The binder studied here covers a patch of helices and loops on the pyocin activator protein PrtN from Pseudomonadota. Lysine and arginine side chains line one side of this surface, a largely nonpolar loop crosses its middle, and the face of a helix forms the other side.

The target has the sequence: MSQVSTFFALLAEYSESEVPLADVCQKYFGLSPAKAAARAGRHALPIPAWRGGSQKSIWLISLKDLAEFIDKQRELAWREWRLVNS

The starting binder is an antibody Fv with the sequences: VH: QVQLVQSGAEVKKPGASVKVSCKASGYTFAYSFIHWVRQAPGQGLEWVGWINAYYGYTLYAQKFRGRVTMTRDTSISTAYMELSRLRSDDTAVYYCARDKFPAGVDNEGFDPWGRGTLVTVSS VL: QAVLTQPPSVSGAPGQRVTISCTGSSSNIGGGEDVHWYQQLPGTAPKLLIYENNKRASGVPDRFSGSKSGTSASLAITGLQAEDEADYYCQSYDSSTKGAVFGGGTQLTVL

Modelled complex:
Amino acid sequence: MSQVSTFFALLAEYSESEVPLADVCQKYFGLSPAKAAARAGRHALPIPAWRGGSQKSIWLISLKDLAEFIDKQRELAWREWRLVNS
Amino acid sequence: QVQLVQSGAEVKKPGASVKVSCKASGYTFAYSFIHWVRQAPGQGLEWVGWINAYYGYTLYAQKFRGRVTMTRDTSISTAYMELSRLRSDDTAVYYCARDKFPAGVDNEGFDPWGRGTLVTVSS
Amino acid sequence: QAVLTQPPSVSGAPGQRVTISCTGSSSNIGGGEDVHWYQQLPGTAPKLLIYENNKRASGVPDRFSGSKSGTSASLAITGLQAEDEADYYCQSYDSSTKGAVFGGGTQLTVL
Repeated sequence: MSQVSTFFALLAEYSESEVPLADVCQKYFGLSPAKAAARAGRHALPIPAWRGGSQKSIWLISLKDLAEFIDKQRELAWREWRLVNS
Repeated sequence: QVQLVQSGAEVKKPGASVKVSCKASGYTFAYSFIHWVRQAPGQGLEWVGWINAYYGYTLYAQKFRGRVTMTRDTSISTAYMELSRLRSDDTAVYYCARDKFPAGVDNEGFDPWGRGTLVTVSS
Repeated sequence: QAVLTQPPSVSGAPGQRVTISCTGSSSNIGGGEDVHWYQQLPGTAPKLLIYENNKRASGVPDRFSGSKSGTSASLAITGLQAEDEADYYCQSYDSSTKGAVFGGGTQLTVL
């Protein structure tokens, strides 16, 4: 075991097990906050989002789901890279 | 380049089911939703639903709910649409189309489209 | 019945300008959802033409342009050419159904 897990790396950055969609959508989905919120409202993000508790206007996503999404993207990128470079 | 290759034409009798495939190439399949859109002869485009390629979540148009099932196999970058209890008015060309998450570019249009799969329902 | 309303047909002579309207409602275009446009040549699949109201897809000539205002959108084609003869569809998303919605299509004839 030689690497910090994606989940723990994200947790070190965001400090919560749930994160506002607006804080992560540009980097990980390539979407502006407005576009990400529109997709969230029609269930068209790659991972689930929901409205927060007493702050029902903000969208939240699971840091665990985001970590799994990142890991999957990296795995698929490695698979394609090996096919081209093998 | 980026393309969606669909399975061939099908002829079915009323009451049967059909399963159409859509194989993606030239991009990372998990970076997309696959939409299904149909077009009856001489008619306009009608949205059937989408599948999230990564998680497999689906959303179906109300008209098709209960008769349509969308699935995918990420190991072969292929999406499927199955329509059951076919009727003569289900005769149409069925298209798959990519709804890509743009990496730094908002691209919410459907691009590319498959060439379509003709499903004919006749007795 | 199409959710978005388009004229069934429009026509123009080579070199002229035509516009195709796409009228929705507060649950789609009027609620801030983007409009996309597709060109469908006879016997072929639709092709993305305009996305996010006014952005041209790769390889689309600048004589094609789009706009959105209120509950409606418009596709404009200037310098009309014979190859532009096709069906054109607008598409948006609807907040009440949470799904994609299409216009009924417009057949463009080049005289």

All structures and outcomes described here are computed predictions, and none has been measured. Residues are numbered sequentially along each chain, not by an antibody convention, and those of the binder are marked heavy or light. Each step mutates the running best, initially the starting binder, and is compared with it.

In the first step, the heavy F101W form of the binder is predicted to grip the target about as tightly as the start. The phenylalanine, in CDR-H3, lies against target F29, R39, L45 and P46. Tryptophan keeps these neighbours, reaches target L31 and forms a hydrogen bond to the backbone of target F29. The site appears to have room for the larger ring without rewarding it, and the mutation is not kept.

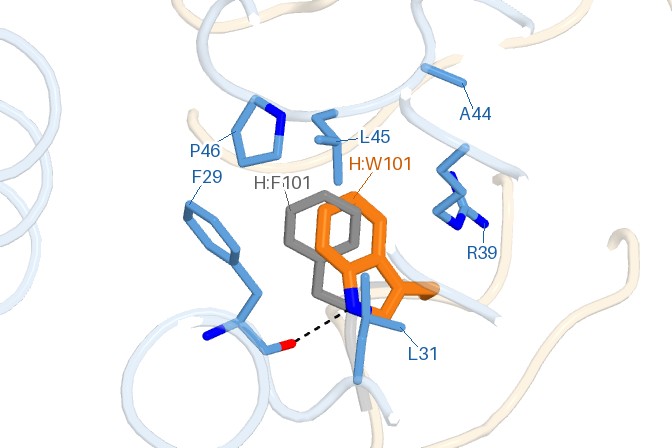
Heavy F101W is shown with target F29, L31, R39, L45 and P46, with the old side chain in gray, the new one in orange and the target residues in blue. The close-ups each come from a single predicted structure, whose polar contacts are dashed; the text counts only contacts that most of the models share.

Incorporating heavy D106K is expected to reduce affinity. The aspartate, also in CDR-H3, rests against target K35, whereas the lysine variant cannot be placed reliably on the target. Repulsion between neighbouring positive charges is a plausible cause, and the aspartate stays.

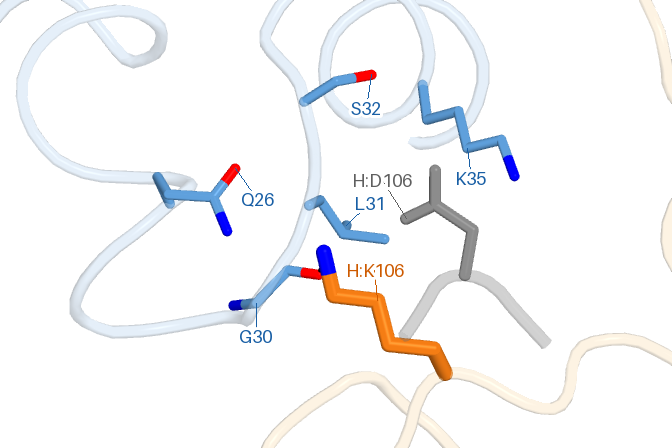
Heavy D106K is shown near target L31, S32 and K35.

With light Y93D in place, the binder is predicted to underperform the running best. This CDR-L3 tyrosine lies against target R42, and no dependable binding arrangement emerges for the variant. Although an aspartate might seem a natural partner for arginine, its charge apparently cannot replace the broad surface of a ring. The starting binder remains the running best.

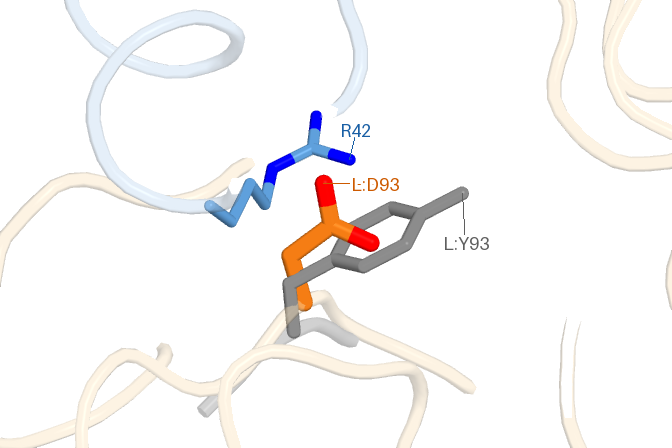
Light Y93D is shown beside target R42, with the variant laid onto the earlier design's pose.

The next step combines heavy Y31F/light Y93H, and its effect is to raise predicted affinity. In CDR-H1, heavy Y31 touches target Q73 and hydrogen-bonds to it; phenylalanine gives up that bond and lies along both target K72 and Q73. Light H93 keeps a ring against target R42 and adds a hydrogen bond to it.

The binder also shifts on the target. Heavy P102 meets target R39, while the hydrogen bond from heavy T28 to target E80, the contact of heavy Y55 with target P46 and the salt bridge from heavy D99 to target R39 are lost. This step alone cannot apportion the gain, and both mutations are carried forward.

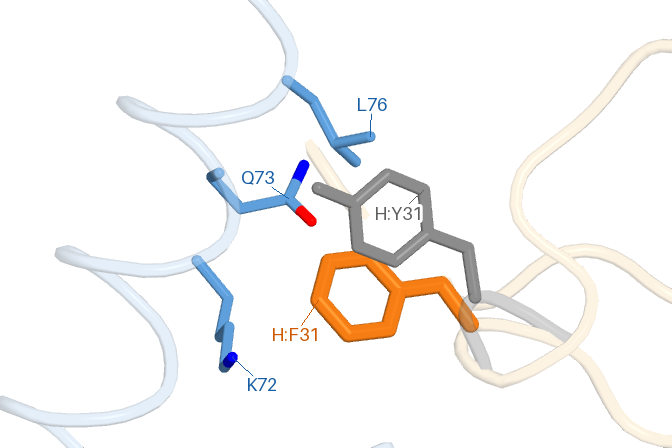
Heavy Y31F is shown with target K72, Q73 and L76, with the old binder laid onto the new pose.

Within this binder, the heavy T28N/F31R change decreases computed affinity. Heavy T28 touches target L76 and heavy F31 covers target K72 and Q73, but the variant has no well-defined position on this helix. Both mutations make CDR-H1 more polar, and the arginine would bring positive charge near target K72. Either could be responsible, and neither is kept.

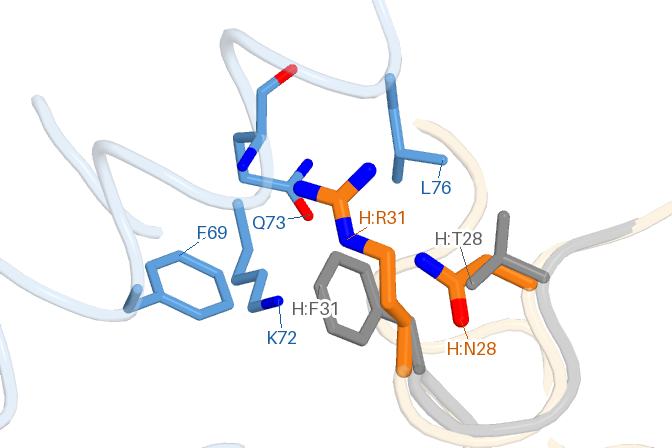
Heavy T28N/F31R is shown with target F69, K72, Q73 and L76, with the variant laid onto the earlier design's pose.

The heavy F31Y form, which restores the tyrosine while retaining light H93, is predicted to grip the target less tightly. The contacts of the phenylalanine with target K72 and Q73 give way to an uncertain pose. Since only a hydroxyl differs, the result suggests that a wholly nonpolar ring better suits the aliphatic parts of those side chains. Heavy F31 is retained.

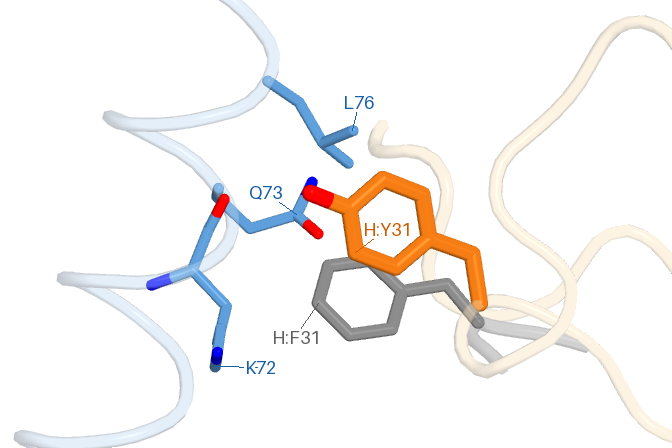
Heavy F31Y is shown with target K72, Q73 and L76, with the variant superposed on the earlier design's pose.

Incorporating heavy Y55M is expected to boost affinity. At this CDR-H2 position, tyrosine and methionine both rest on target I47 and P48 in the nonpolar loop. Elsewhere, heavy Y54 gains contact with target F69, and light E52 forms a salt bridge with target K35. The slimmer, flexible methionine may cover the loop while letting the surrounding interface settle. This variant becomes the running best.

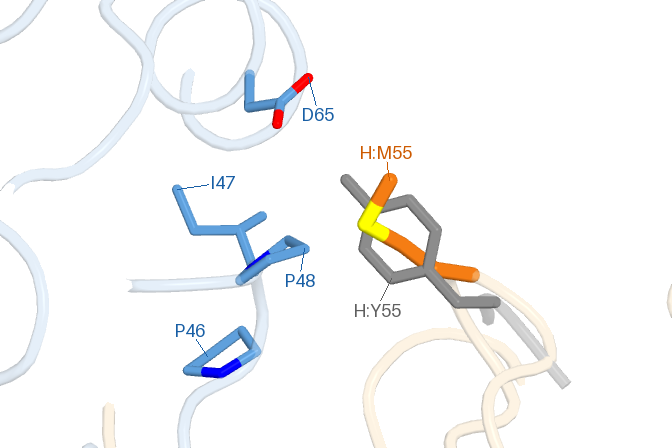
Heavy Y55M is shown against target P46, I47 and P48.

With heavy Y54N/light K98E in place, the binder is predicted to fall far below the running best. Heavy Y54, in CDR-H2, sits among target I47, F69 and K72. Light K98, in CDR-L3, lies along target R42 and hydrogen-bonds to the backbone of target G41. The variant yields no trustworthy pose. It lacks both the aromatic ring and the lysine's hydrogen-bond donor, so the loss cannot be assigned to either from this step, and the pair is discarded.

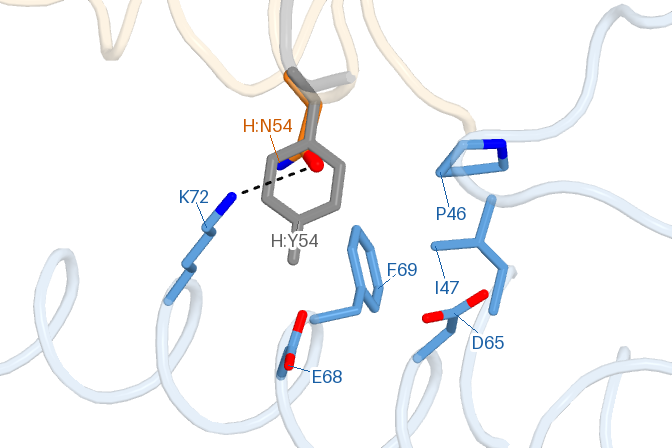
Heavy Y54N is shown among target I47, E68, F69 and K72.

What heavy Y57N does to this binder is to raise its modelled affinity. The CDR-H2 tyrosine rests on target P48, whereas the asparagine only grazes target H43, and heavy P102 loses its contact with target L31. These contacts do not explain the improvement. The mutation joins the running best.

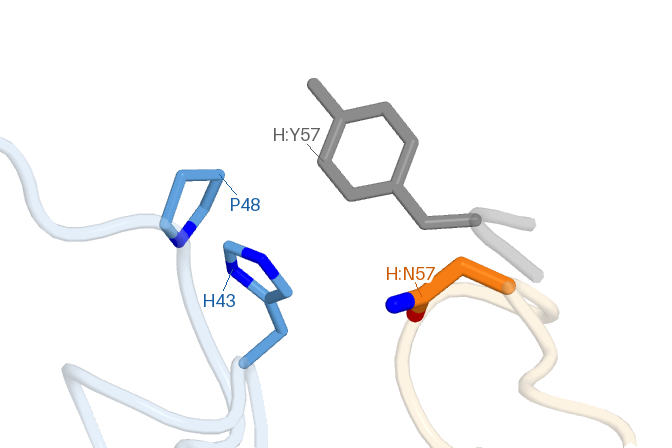
Heavy Y57N is shown near target H43 and P48.

Within the updated binder, the heavy Y54N change alone greatly decreases predicted affinity. The tyrosine nestles against target I47, F69 and K72 and hydrogen-bonds to the backbone of target F69. Asparagine instead forms hydrogen bonds to target K72 and the backbone of target P46, while light E52 loses its packing against target K35. The new polar bonds seem a poor exchange for the buried ring. This mutation can therefore cause a large loss without any change at light K98, and it is not kept.

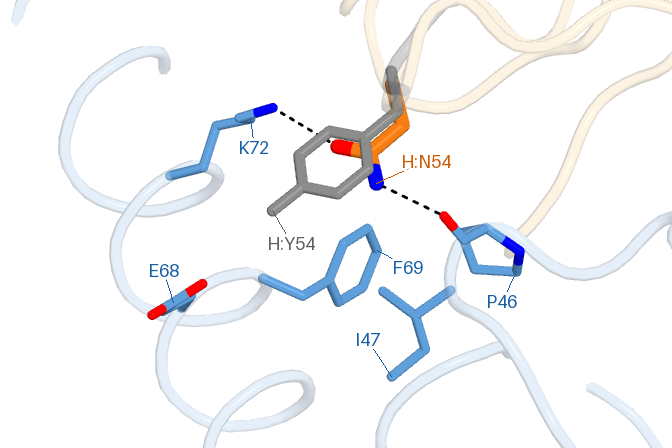
Heavy Y54N is shown with target P46, I47, F69 and K72.

The heavy Y54L/light K98G form is predicted to grip the target far less tightly. Leucine still touches target F69 and K72, but misses target I47 and cannot make the tyrosine's hydrogen bond. Glycine loses the bond to target G41 and scarcely reaches target R42. Packing of heavy M55 against target I47 and of light E52 against target K35 also disappears, as does a salt bridge from heavy E108 to target R39. Either mutation may contribute, and both are set aside.

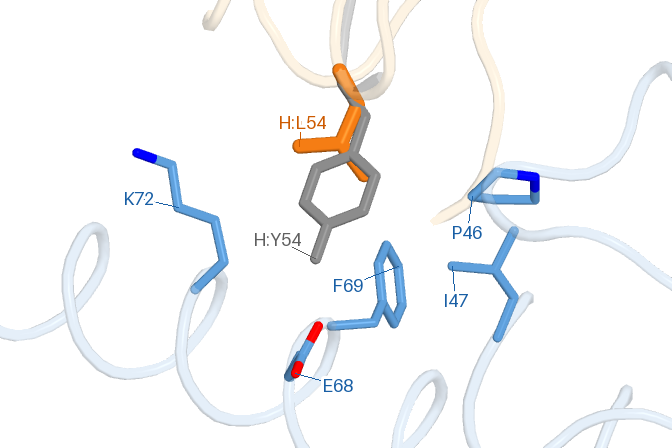
Heavy Y54L is shown with target I47, F69 and K72.

Incorporating heavy N52T is expected to reduce affinity. The CDR-H2 asparagine hydrogen-bonds to the backbone of target P46, while threonine makes no lasting contact, probably because it is too short. Heavy W50 gains target A44, heavy F101 moves from target F69 toward target F29 and L31, and heavy T28 leaves target L76. The rearrangement does not appear to compensate, so the asparagine stays.

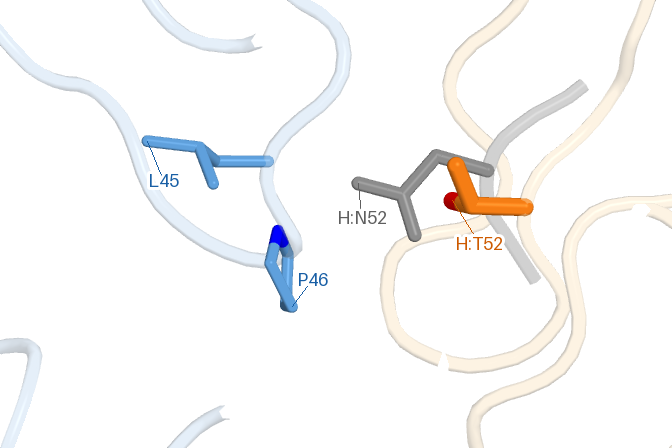
Heavy N52T is shown beside target L45 and P46.

With heavy Y54D in place, the binder is predicted to underperform the running best by a wide margin. Aspartate forms a salt bridge with target K72 but surrenders the tyrosine's packing and its bond to the target backbone. Heavy F31 and F101 both lose target F69, the latter gaining target R39, and heavy N52 loses its bond to target P46. As with asparagine, a polar contact seems unable to replace a ring that fills this site, and the tyrosine is retained.

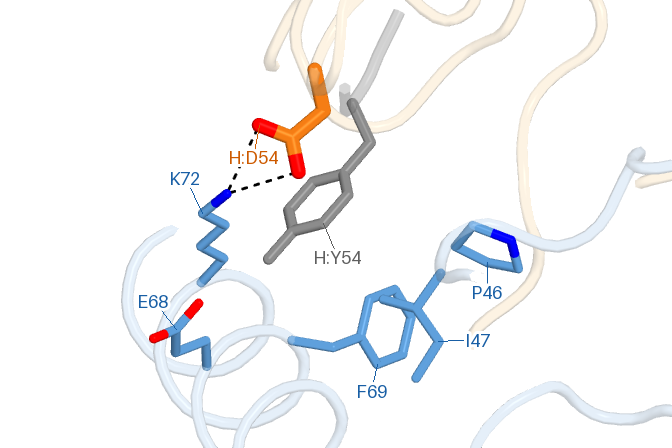
Heavy Y54D is shown with target I47, E68, F69 and K72.

The effect of light H93Y, a return to the starting residue, is to leave computed affinity about unchanged. Tyrosine lies against target R42 as histidine does, but without the hydrogen bond. That bond therefore seems to add little, which points to heavy Y31F as the likelier source of the earlier joint gain. The running best keeps light H93.

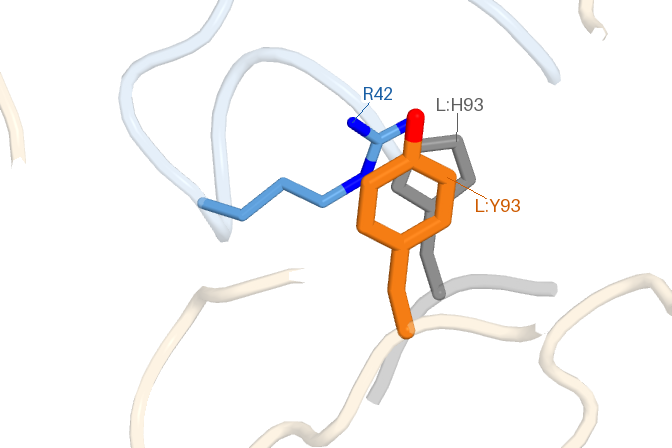
Light H93Y is shown beside target R42.

Within the binder, the light H93F change does not appreciably alter predicted affinity. Phenylalanine likewise loses the hydrogen bond and preserves the packing against target R42. Histidine, tyrosine and phenylalanine all serve where aspartate did not, suggesting that the arginine chiefly favours a flat ring. The running best is unchanged.

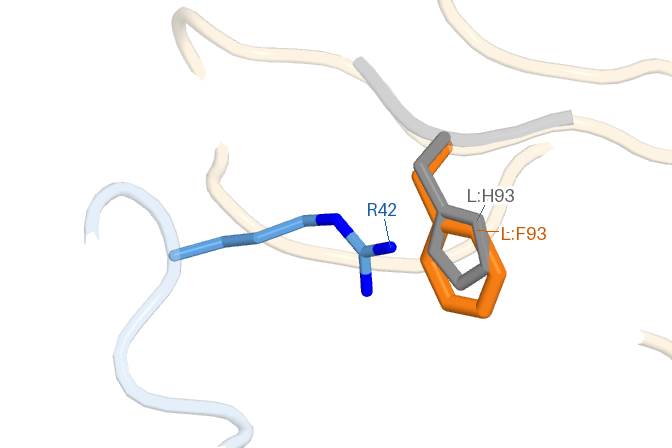
Light H93F is shown beside target R42.

The heavy F33V form is predicted to hold the target far less tightly. This CDR-H1 phenylalanine covers target A44 and L45, whereas valine maintains no contact with the target. Heavy F101 exchanges target F69 for target F29, L31 and R39, heavy T28 leaves target L76, and heavy E108 loses its salt bridge to target R39. Valine is probably too small to reach the loop, and it is not adopted.

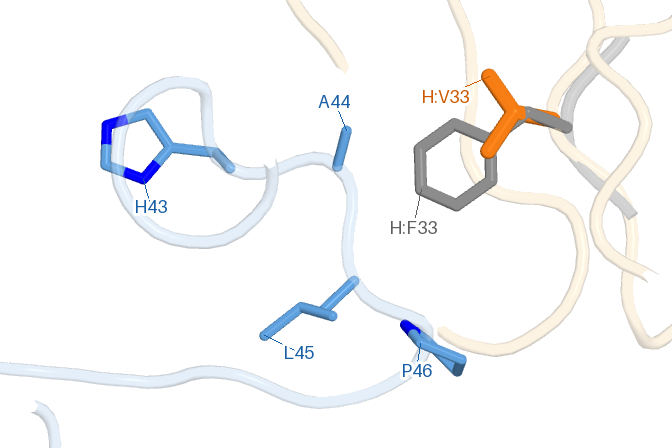
Heavy F33V is shown with target H43, A44, L45 and P46.

Incorporating heavy F33L is expected to reduce affinity. Leucine retains the contact with target A44 but not with target L45. Heavy F101 also parts from target F69, and the salt bridge from light E33 to target R42 breaks. The loss is milder than with valine, consistent with a site that rewards nonpolar reach, and the phenylalanine stays.

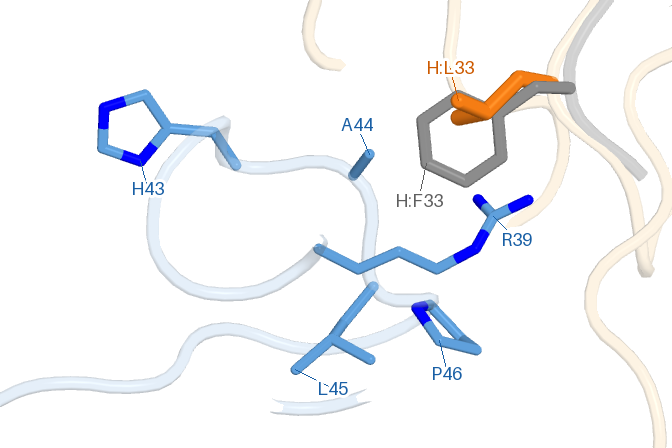
Heavy F33L is shown with target R39, A44, L45 and P46.

With heavy F101L/P102G in place, the binder is predicted to roughly match the running best. Heavy F101 touches target P46 and F69, while leucine touches target R39 and P46. Heavy P102 rests on target F29, while glycine bonds to that residue backbone to backbone. This part of CDR-H3 seems adaptable, although the two effects could offset each other. The pair is not carried forward.

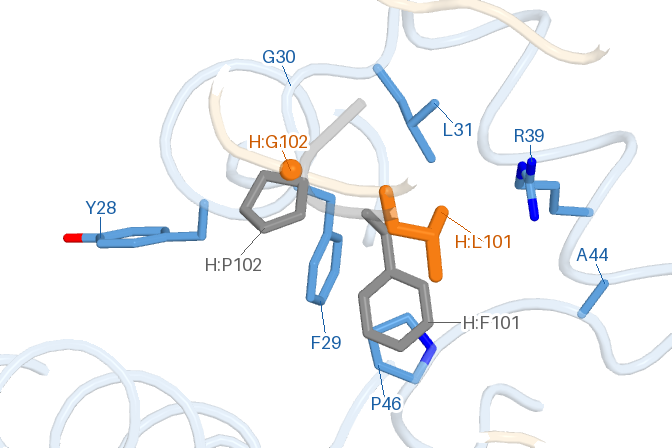
Heavy F101L/P102G is shown with target F29, L31, R39 and P46.

The best design overall carries heavy Y31F/Y55M/Y57N and light Y93H. It is predicted to bind far better than the start, and its interface is modelled with confidence.

Its sequences are: VH: QVQLVQSGAEVKKPGASVKVSCKASGYTFAFSFIHWVRQAPGQGLEWVGWINAYMGNTLYAQKFRGRVTMTRDTSISTAYMELSRLRSDDTAVYYCARDKFPAGVDNEGFDPWGRGTLVTVSS VL: QAVLTQPPSVSGAPGQRVTISCTGSSSNIGGGEDVHWYQQLPGTAPKLLIYENNKRASGVPDRFSGSKSGTSASLAITGLQAEDEADYYCQSHDSSTKGAVFGGGTQLTVL

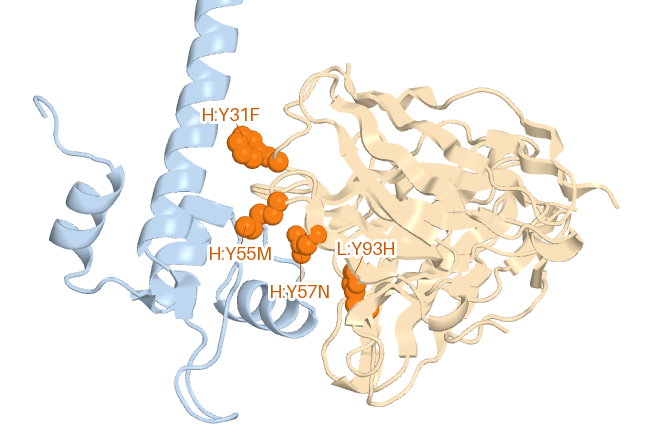
The whole final complex is shown with the target in pale blue, the binder in pale orange and the side chains that differ from the start as orange spheres.

Against this target, the predictions favour an interface carried by heavy-chain aromatic residues. Heavy Y54 fills the site formed by target I47, F69 and K72, heavy F33 reaches target A44 and L45, and heavy F31 presents a ring without a hydroxyl to the helix from target F69 to L76. Around them, the preferred residues are asparagine at heavy 52 to bond to the loop backbone, methionine at heavy 55 to cover target I47 and P48, and, for reasons that remain unclear, asparagine at heavy 57. Light 93 accepts any of the rings tried against target R42, and heavy 101 appears to tolerate other bulky nonpolar side chains.

On the basic side of the patch, heavy D99 and E108 and light E33, D34 and E52 form modelled salt bridges with target K35, R39 and R42, although neither these binder residues nor light K98 are tested individually. The predictions disfavour a positive charge beside target K35, a smaller side chain at heavy 33 and the exchange of the ring at heavy 54 or light 93 for a short polar residue, even one that offers a hydrogen bond or a salt bridge.